# Mutating an antibody Fv against RuvC

The target was the bacterial crossover junction endodeoxyribonuclease RuvC.

Target sequence: MRVIGIDPGTIVCGYGIVEKGPRNTLAHIHSGEIKLKQKSTLQDRLKAVYDSLGSTIEEYSPDHLCLEKIFYHKSIRAAMTLGSVRGIVLLLAAEHNLPLFEYNSTELKMALTGYGRAEKGQVQEMVKIVLNLKTSHPKMSLDCSDALALCICHLNSMNNRM

Starting Fv, numbered sequentially along each chain: VH: QVQLKQSGPGLVQPSQSLSITCTVSGFPLTKYSFHWVRQSPGKGLEWLGVIFWSGRTYYNTPFTSRLSINKDNSKSQVFFKMNSLQSNDTAIYYCARSGSRNGQYLGYWGQGTLVTVSA VL: DILLTQSPVILSVSPGERVSFSCRASQSVSSRLHWYQQRTNGSPRLLIKYASTLADGIPSRFSGSGSGTDFTLSINSVESEDIADYYCQQGYQMPFTFGAGTKLELK

All structures and mutational effects described here were predicted computationally, and none was measured.

## Trial 1

The VH Gln104 to His variant was set against the starting design, and its predicted binding was superior. In CDR-H3, the glutamine had simply rested against target Ser61. Histidine kept that contact and added hydrogen bonds to the backbone of target Glu58 and Glu59. The ring probably suited this helix end, where carbonyls tend to lack partners. The mutation was kept.

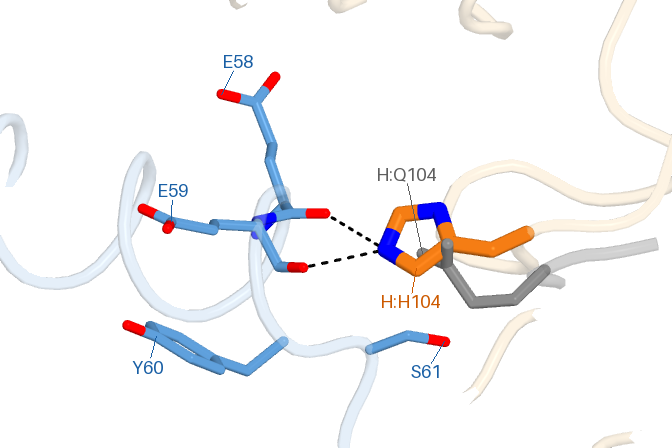
VH Gln104 to His near target Glu58 to Ser61, with the old side chain gray, the new one orange and target residues blue. The close-ups each come from a single predicted structure, whose polar contacts are dashed; the text goes by what most predictions agree on, which may be fewer bonds.

## Trial 2

The model indicated that VH Trp53 to Phe, VH Arg101 to Met and VL Ser31 to Glu together strengthened the interface. Phe53, in CDR-H2, stayed against target His96 but gave up the tryptophan's hydrogen bond to Glu58. Arg101 had lain along target Glu95 and His96, bonding to the Glu95 backbone, whereas methionine touched Asn97. VL position 31 made no steady contact either way. With hydrogen bonds lost, the contacts did not explain the gain. All three mutations were carried forward.

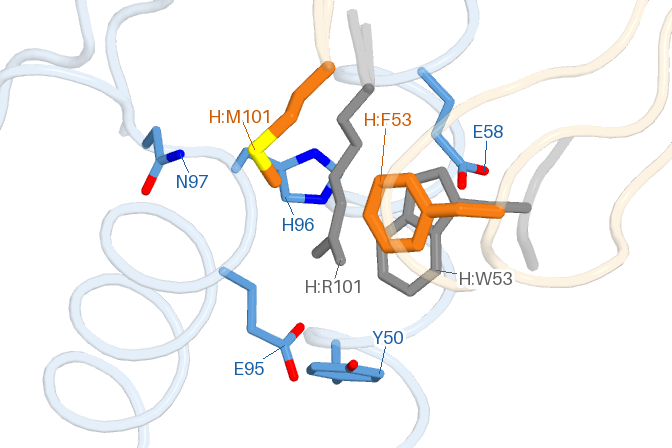
VH Arg101 to Met and VH Trp53 to Phe, with target Tyr50, Glu58, Glu95, His96 and Asn97.

## Trial 3

Versus the best design so far, the variant with VH Thr30 to Ser, VH Gly103 to Ser and VL Met94 to Lys was predicted to be the weaker binder. Lys94, in CDR-L3, turned a simple contact with target Glu59 into a salt bridge. VH position 30 stayed out of steady contact, and 103 still only grazed target Ser61. However, VH Met101 left target Asn97, and VH Asn102 lost its bond to the His96 backbone. Replacing the flexible glycine may have disturbed CDR-H3. The set was dropped.

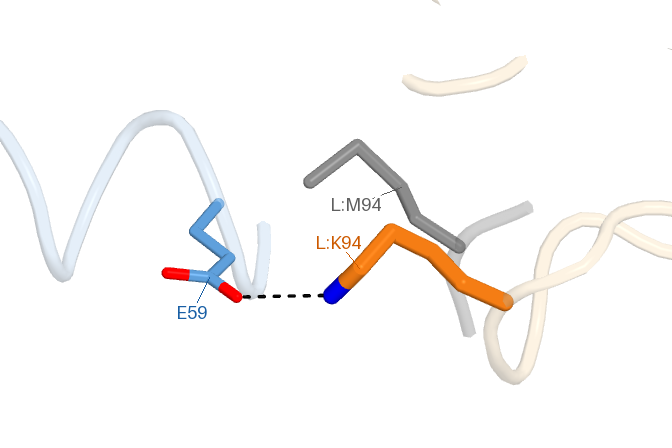
VL Met94 to Lys beside target Glu59.

## Trial 4

Following VH Phe53 to His, VH Met101 to Arg, VH Gly103 to Ser and VL Tyr92 to Phe, predicted binding was reduced. His53 lay against target His96 as phenylalanine had, and Arg101 regained its contacts with Glu95 and His96. VL Phe92 preserved the tyrosine's backbone bond to target Arg2 and its fit against Glu19 and Ile29. The contacts offered no clear cause, though both this set and the last contained VH Ser103. Nothing was kept.

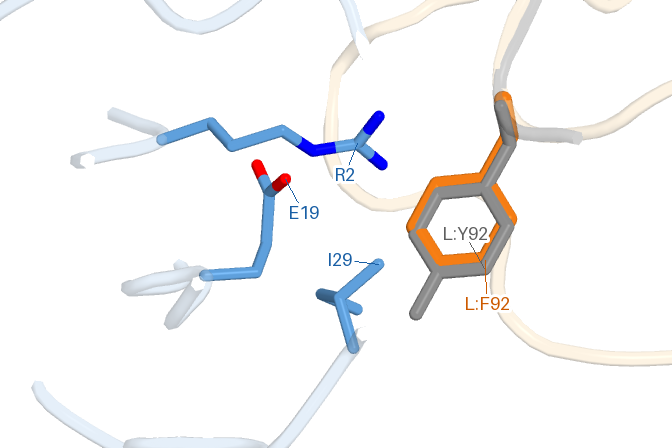
VL Tyr92 to Phe, with target Arg2, Glu19 and Ile29.

## Trial 5

Predicted affinity after VH Phe52 to Leu, VH Phe53 to Tyr, VH Arg56 to Lys and VL Arg32 to Lys was sharply reduced. The model could not place the variant reliably, so only the old contacts offered clues. The three VH residues had touched target Glu58, His96 and Ser55, respectively. VL Arg32, in CDR-L1, had formed salt bridges with target Glu19 and Asp63 and bonded to the Tyr60 and Ser61 backbone, despite sitting near the like-charged Arg2. Lysine has the same charge but probably could not span so many partners. The variant was discarded.

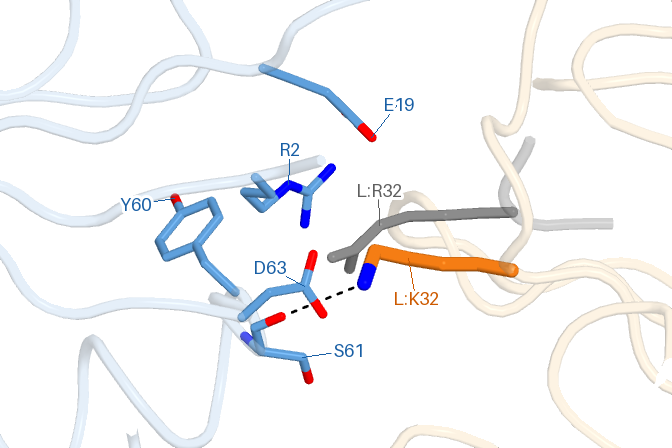
VL Arg32 to Lys, with target Arg2, Glu19, Tyr60, Ser61 and Asp63.

## Trial 6

When VH Phe52 to Met, VH Phe53 to Tyr, VL Arg32 to Tyr and VL Met94 to Ile were compared with the best design so far, the predicted advantage lay heavily with the existing design. Again no dependable binding position emerged. Tyrosine could not supply the salt bridges of VL Arg32, but the residues facing target Glu58, His96 and Glu59 had changed too, so the cause remained open. None was retained.

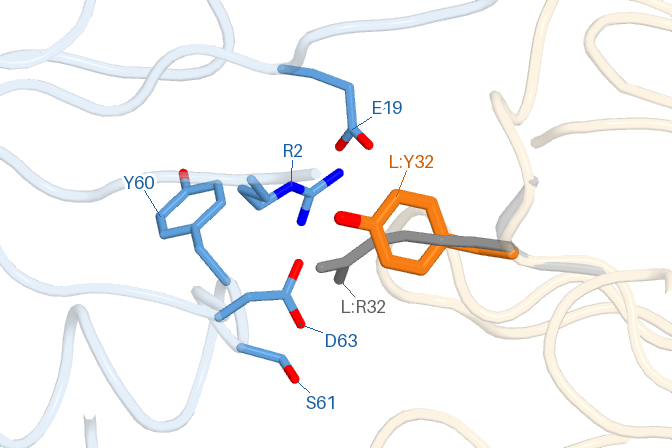
VL Arg32 to Tyr, laid onto the earlier design's pose, with target Arg2, Glu19, Tyr60, Ser61 and Asp63.

## Trial 7

A variant with VH Phe53 to His, VH Tyr58 to Leu, VL Gly91 to Ala and VL Met94 to Lys was set against the best design so far, and its computed binding was superior. His53 traded contact with target His96 for a hydrogen bond and close contact with Glu58. Leu58 reached target Glu59, which the tyrosine no longer touched, and Lys94 added a salt bridge to that glutamate. VL position 91 made no steady contact before or after.

Better engagement of the two glutamates plausibly outweighed losses elsewhere, including the VH Ser54 backbone bond to target Glu58. His53 and Lys94 had each appeared in a losing set, so any benefit seemed to depend on the accompanying changes. All four were carried forward.

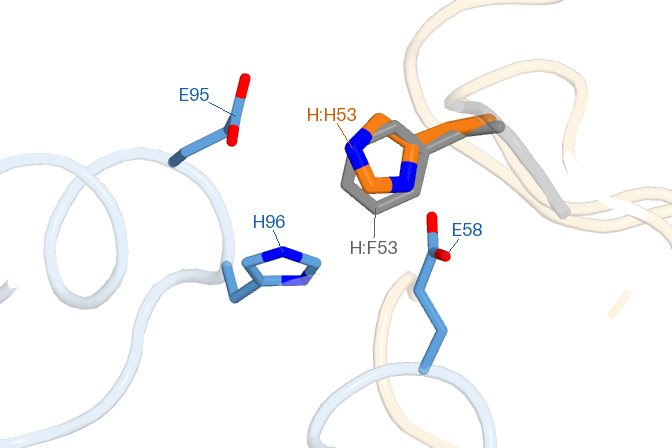
VH Phe53 to His, with target Glu58, Glu95 and His96.

## Trial 8

The model indicated that VH Arg56 to Ser, VH His104 to Ser and VL Tyr92 to Glu greatly weakened the interface, and it gave no trustworthy complex. Arg56 had by now been forming salt bridges with target Asp51 and Glu58, and His104 had held the helix backbone. Serine was probably too short for either job. Glu92 also put a negative charge where a ring had lain against target Glu19 and Ile29. The set was rejected.

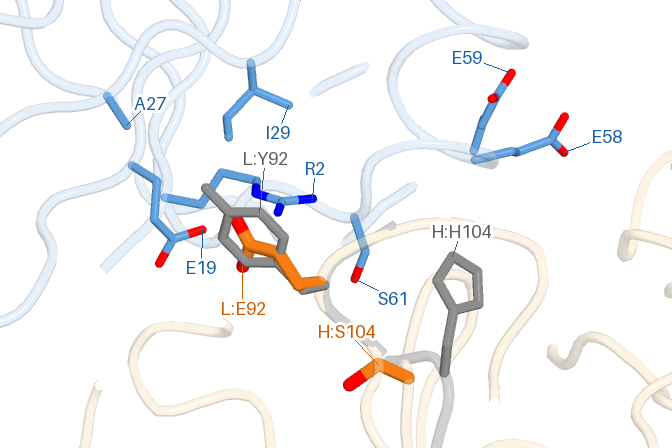
VL Tyr92 to Glu and VH His104 to Ser, laid onto the earlier design's pose, with target Arg2, Glu19, Ala27, Ile29, Glu58, Glu59 and Ser61.

## Trial 9

Versus the best design so far, the variant with VH Ser54 to Arg, VH Asn102 to Ser, VL Arg32 to Lys and VL Tyr92 to Thr was predicted to be much the weaker binder. Arg54 replaced a hydrogen bond to target Glu58 with salt bridges to Asp51 and Glu58, but VH Arg56 lost its own bridge to Glu58. Ser102 still bonded to target Ser61 and His96, though not to the His96 backbone.

In VL, Lys32 held target Asp63 and Ser61 but lost Glu19 and Tyr60. Thr92 added a bond to Arg2 while losing Glu19 and Ile29. Loosening the grip on the target's strands may have been the main cost. No mutation was kept.

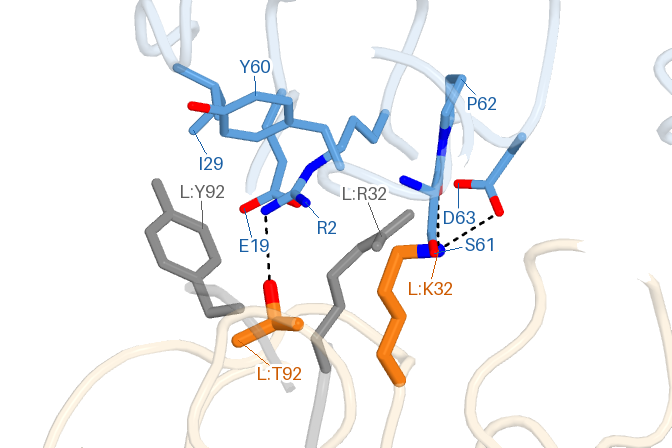
VL Arg32 to Lys and VL Tyr92 to Thr, with target Arg2, Glu19, Ile29 and Tyr60 to Asp63.

## Trial 10

Following VH Leu58 to Asp, modelled binding was reduced. A nonpolar contact with target Glu59 gave way to two carboxylates close together, and VH His104 lost its bond to the Glu59 backbone. Charge repulsion was the likely cause, and leucine stayed.

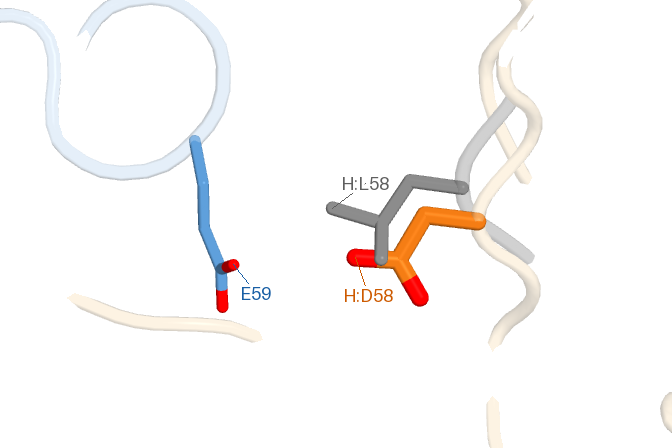
VH Leu58 to Asp beside target Glu59.

## Trial 11

Predicted affinity after VL Ser30 to Asp was reduced. This CDR-L1 serine had hydrogen-bonded to target Glu19. Aspartate still touched Glu19 but offered a like charge in place of a donor, which probably explained the decline. VL Arg32 also lost its bond to the target Tyr60 backbone. Serine was retained.

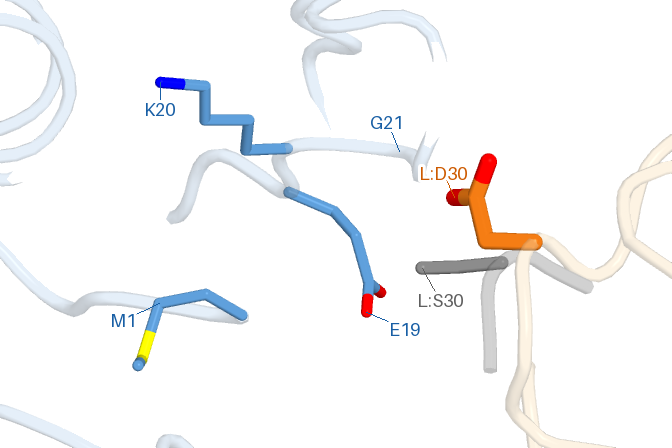
VL Ser30 to Asp, with target Met1, Glu19, Lys20 and Gly21.

## Trial 12

Between a variant with VH Ser54 to Asn, VH Met101 to Trp, VH Asn102 to Gly and VL Arg32 to Glu and the best design so far, the prediction strongly favored the latter. The variant's placement was too uncertain to read. Glu32 reversed the charge facing target Glu19 and Asp63, and Gly102 removed a side chain that had bonded to His96. Either could have been costly, as could altering Ser54 at target Glu58 or Met101, which had been resting on His96. The variant was discarded.

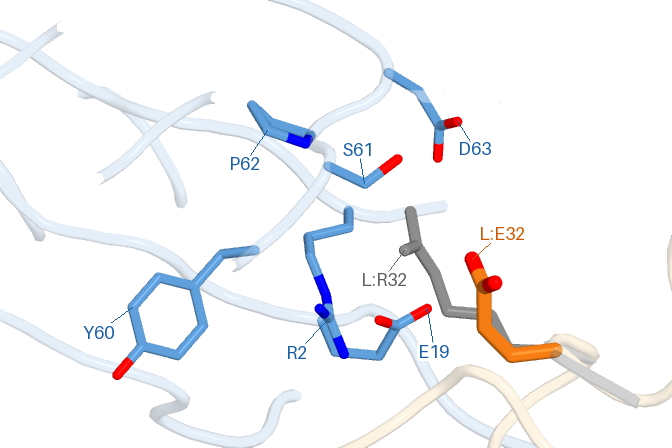
VL Arg32 to Glu, laid onto the earlier design's pose, with target Arg2, Glu19 and Tyr60 to Asp63.

## Trial 13

The variant with VH His53 to Leu, VH Leu58 to Tyr, VH Met101 to Arg and VL Ala91 to Gly was set against the best design so far, and its predicted binding was inferior. Leu53 touched target Glu58 without hydrogen-bonding to it, Tyr58 lost Glu59, and VH His104 released the Glu59 backbone. Arg101 regained target Glu95, apparently without making up the difference, while VL position 91 still had no steady partner. The set was dropped.

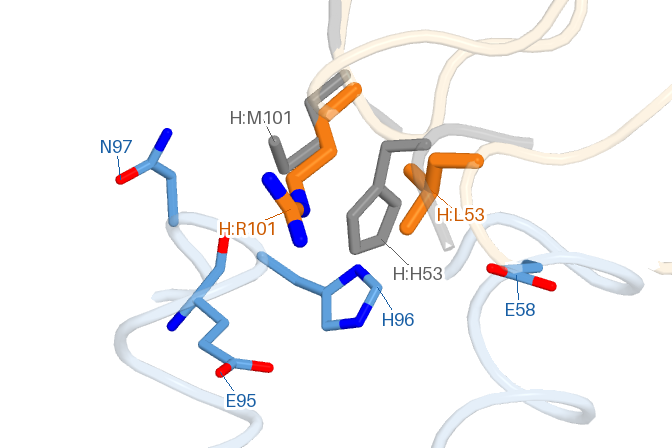
VH Met101 to Arg and VH His53 to Leu, with target Glu58, Glu95, His96 and Asn97.

## Trial 14

The model indicated that VH Phe52 to Trp, VH Arg56 to Asn and VH Leu58 to Val weakened the interface. Trp52 extended its contact from target Glu58 to Glu59, but the shorter Val58 lost Glu59. Asn56 hydrogen-bonded to target Ser55 and gave up the salt bridges to Asp51 and Glu58, probably a poor exchange on an acidic helix. Bonds from VH His104 and VL Arg32 to the target backbone were also lost. These mutations were not kept.

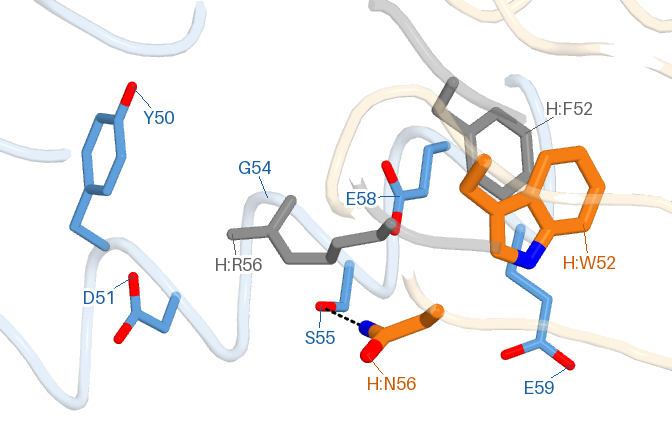
VH Arg56 to Asn and VH Phe52 to Trp, with target Tyr50, Asp51, Gly54, Ser55, Glu58 and Glu59.

## What this target wants

The best design came from trial 7, with a confidently modelled interface and far better predicted binding than the start. It carried VH His53, Leu58, Met101 and His104, and VL Glu31, Ala91 and Lys94.

Final design: VH: QVQLKQSGPGLVQPSQSLSITCTVSGFPLTKYSFHWVRQSPGKGLEWLGVIFHSGRTLYNTPFTSRLSINKDNSKSQVFFKMNSLQSNDTAIYYCARSGSMNGHYLGYWGQGTLVTVSA VL: DILLTQSPVILSVSPGERVSFSCRASQSVSERLHWYQQRTNGSPRLLIKYASTLADGIPSRFSGSGSGTDFTLSINSVESEDIADYYCQQAYQKPFTFGAGTKLELK

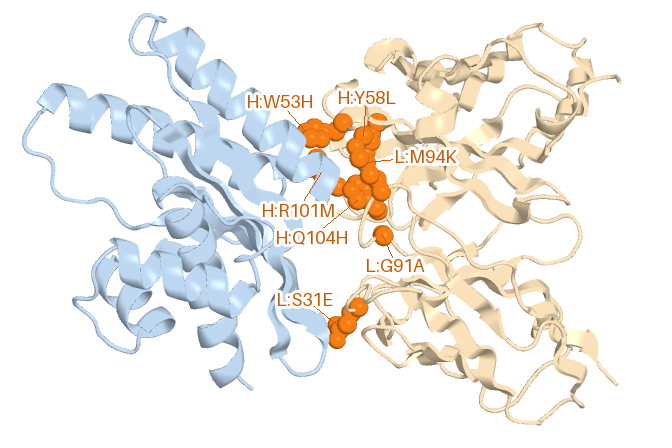
The final complex, with the target pale blue, the binder pale orange and side chains that differ from the start as orange spheres.

The predictions favored hydrogen-bond donors and positive charges against a largely acidic surface. On the target helix bearing Asp51, Glu58 and Glu59, that meant VH His53, Ser54 and Arg56 and VL Lys94, with nonpolar support from VH Phe52 and Leu58. VH His104, which bonded to the backbone at the helix end, was the only gain isolated by a single mutation. At target His96, the favored design paired nonpolar VH Met101 with polar Asn102.

Around target Glu19, the predictions favored a small donor at VL 30, an aromatic ring at VL 92 and arginine at VL 32 to reach across to Asp63. Every variant lacking that arginine fared far worse, although each carried other mutations. The predictions disfavored acidic residues beside target Glu19 or Glu59 and, less certainly, replacing VH Gly103 or shortening the side chains that held the acidic helix.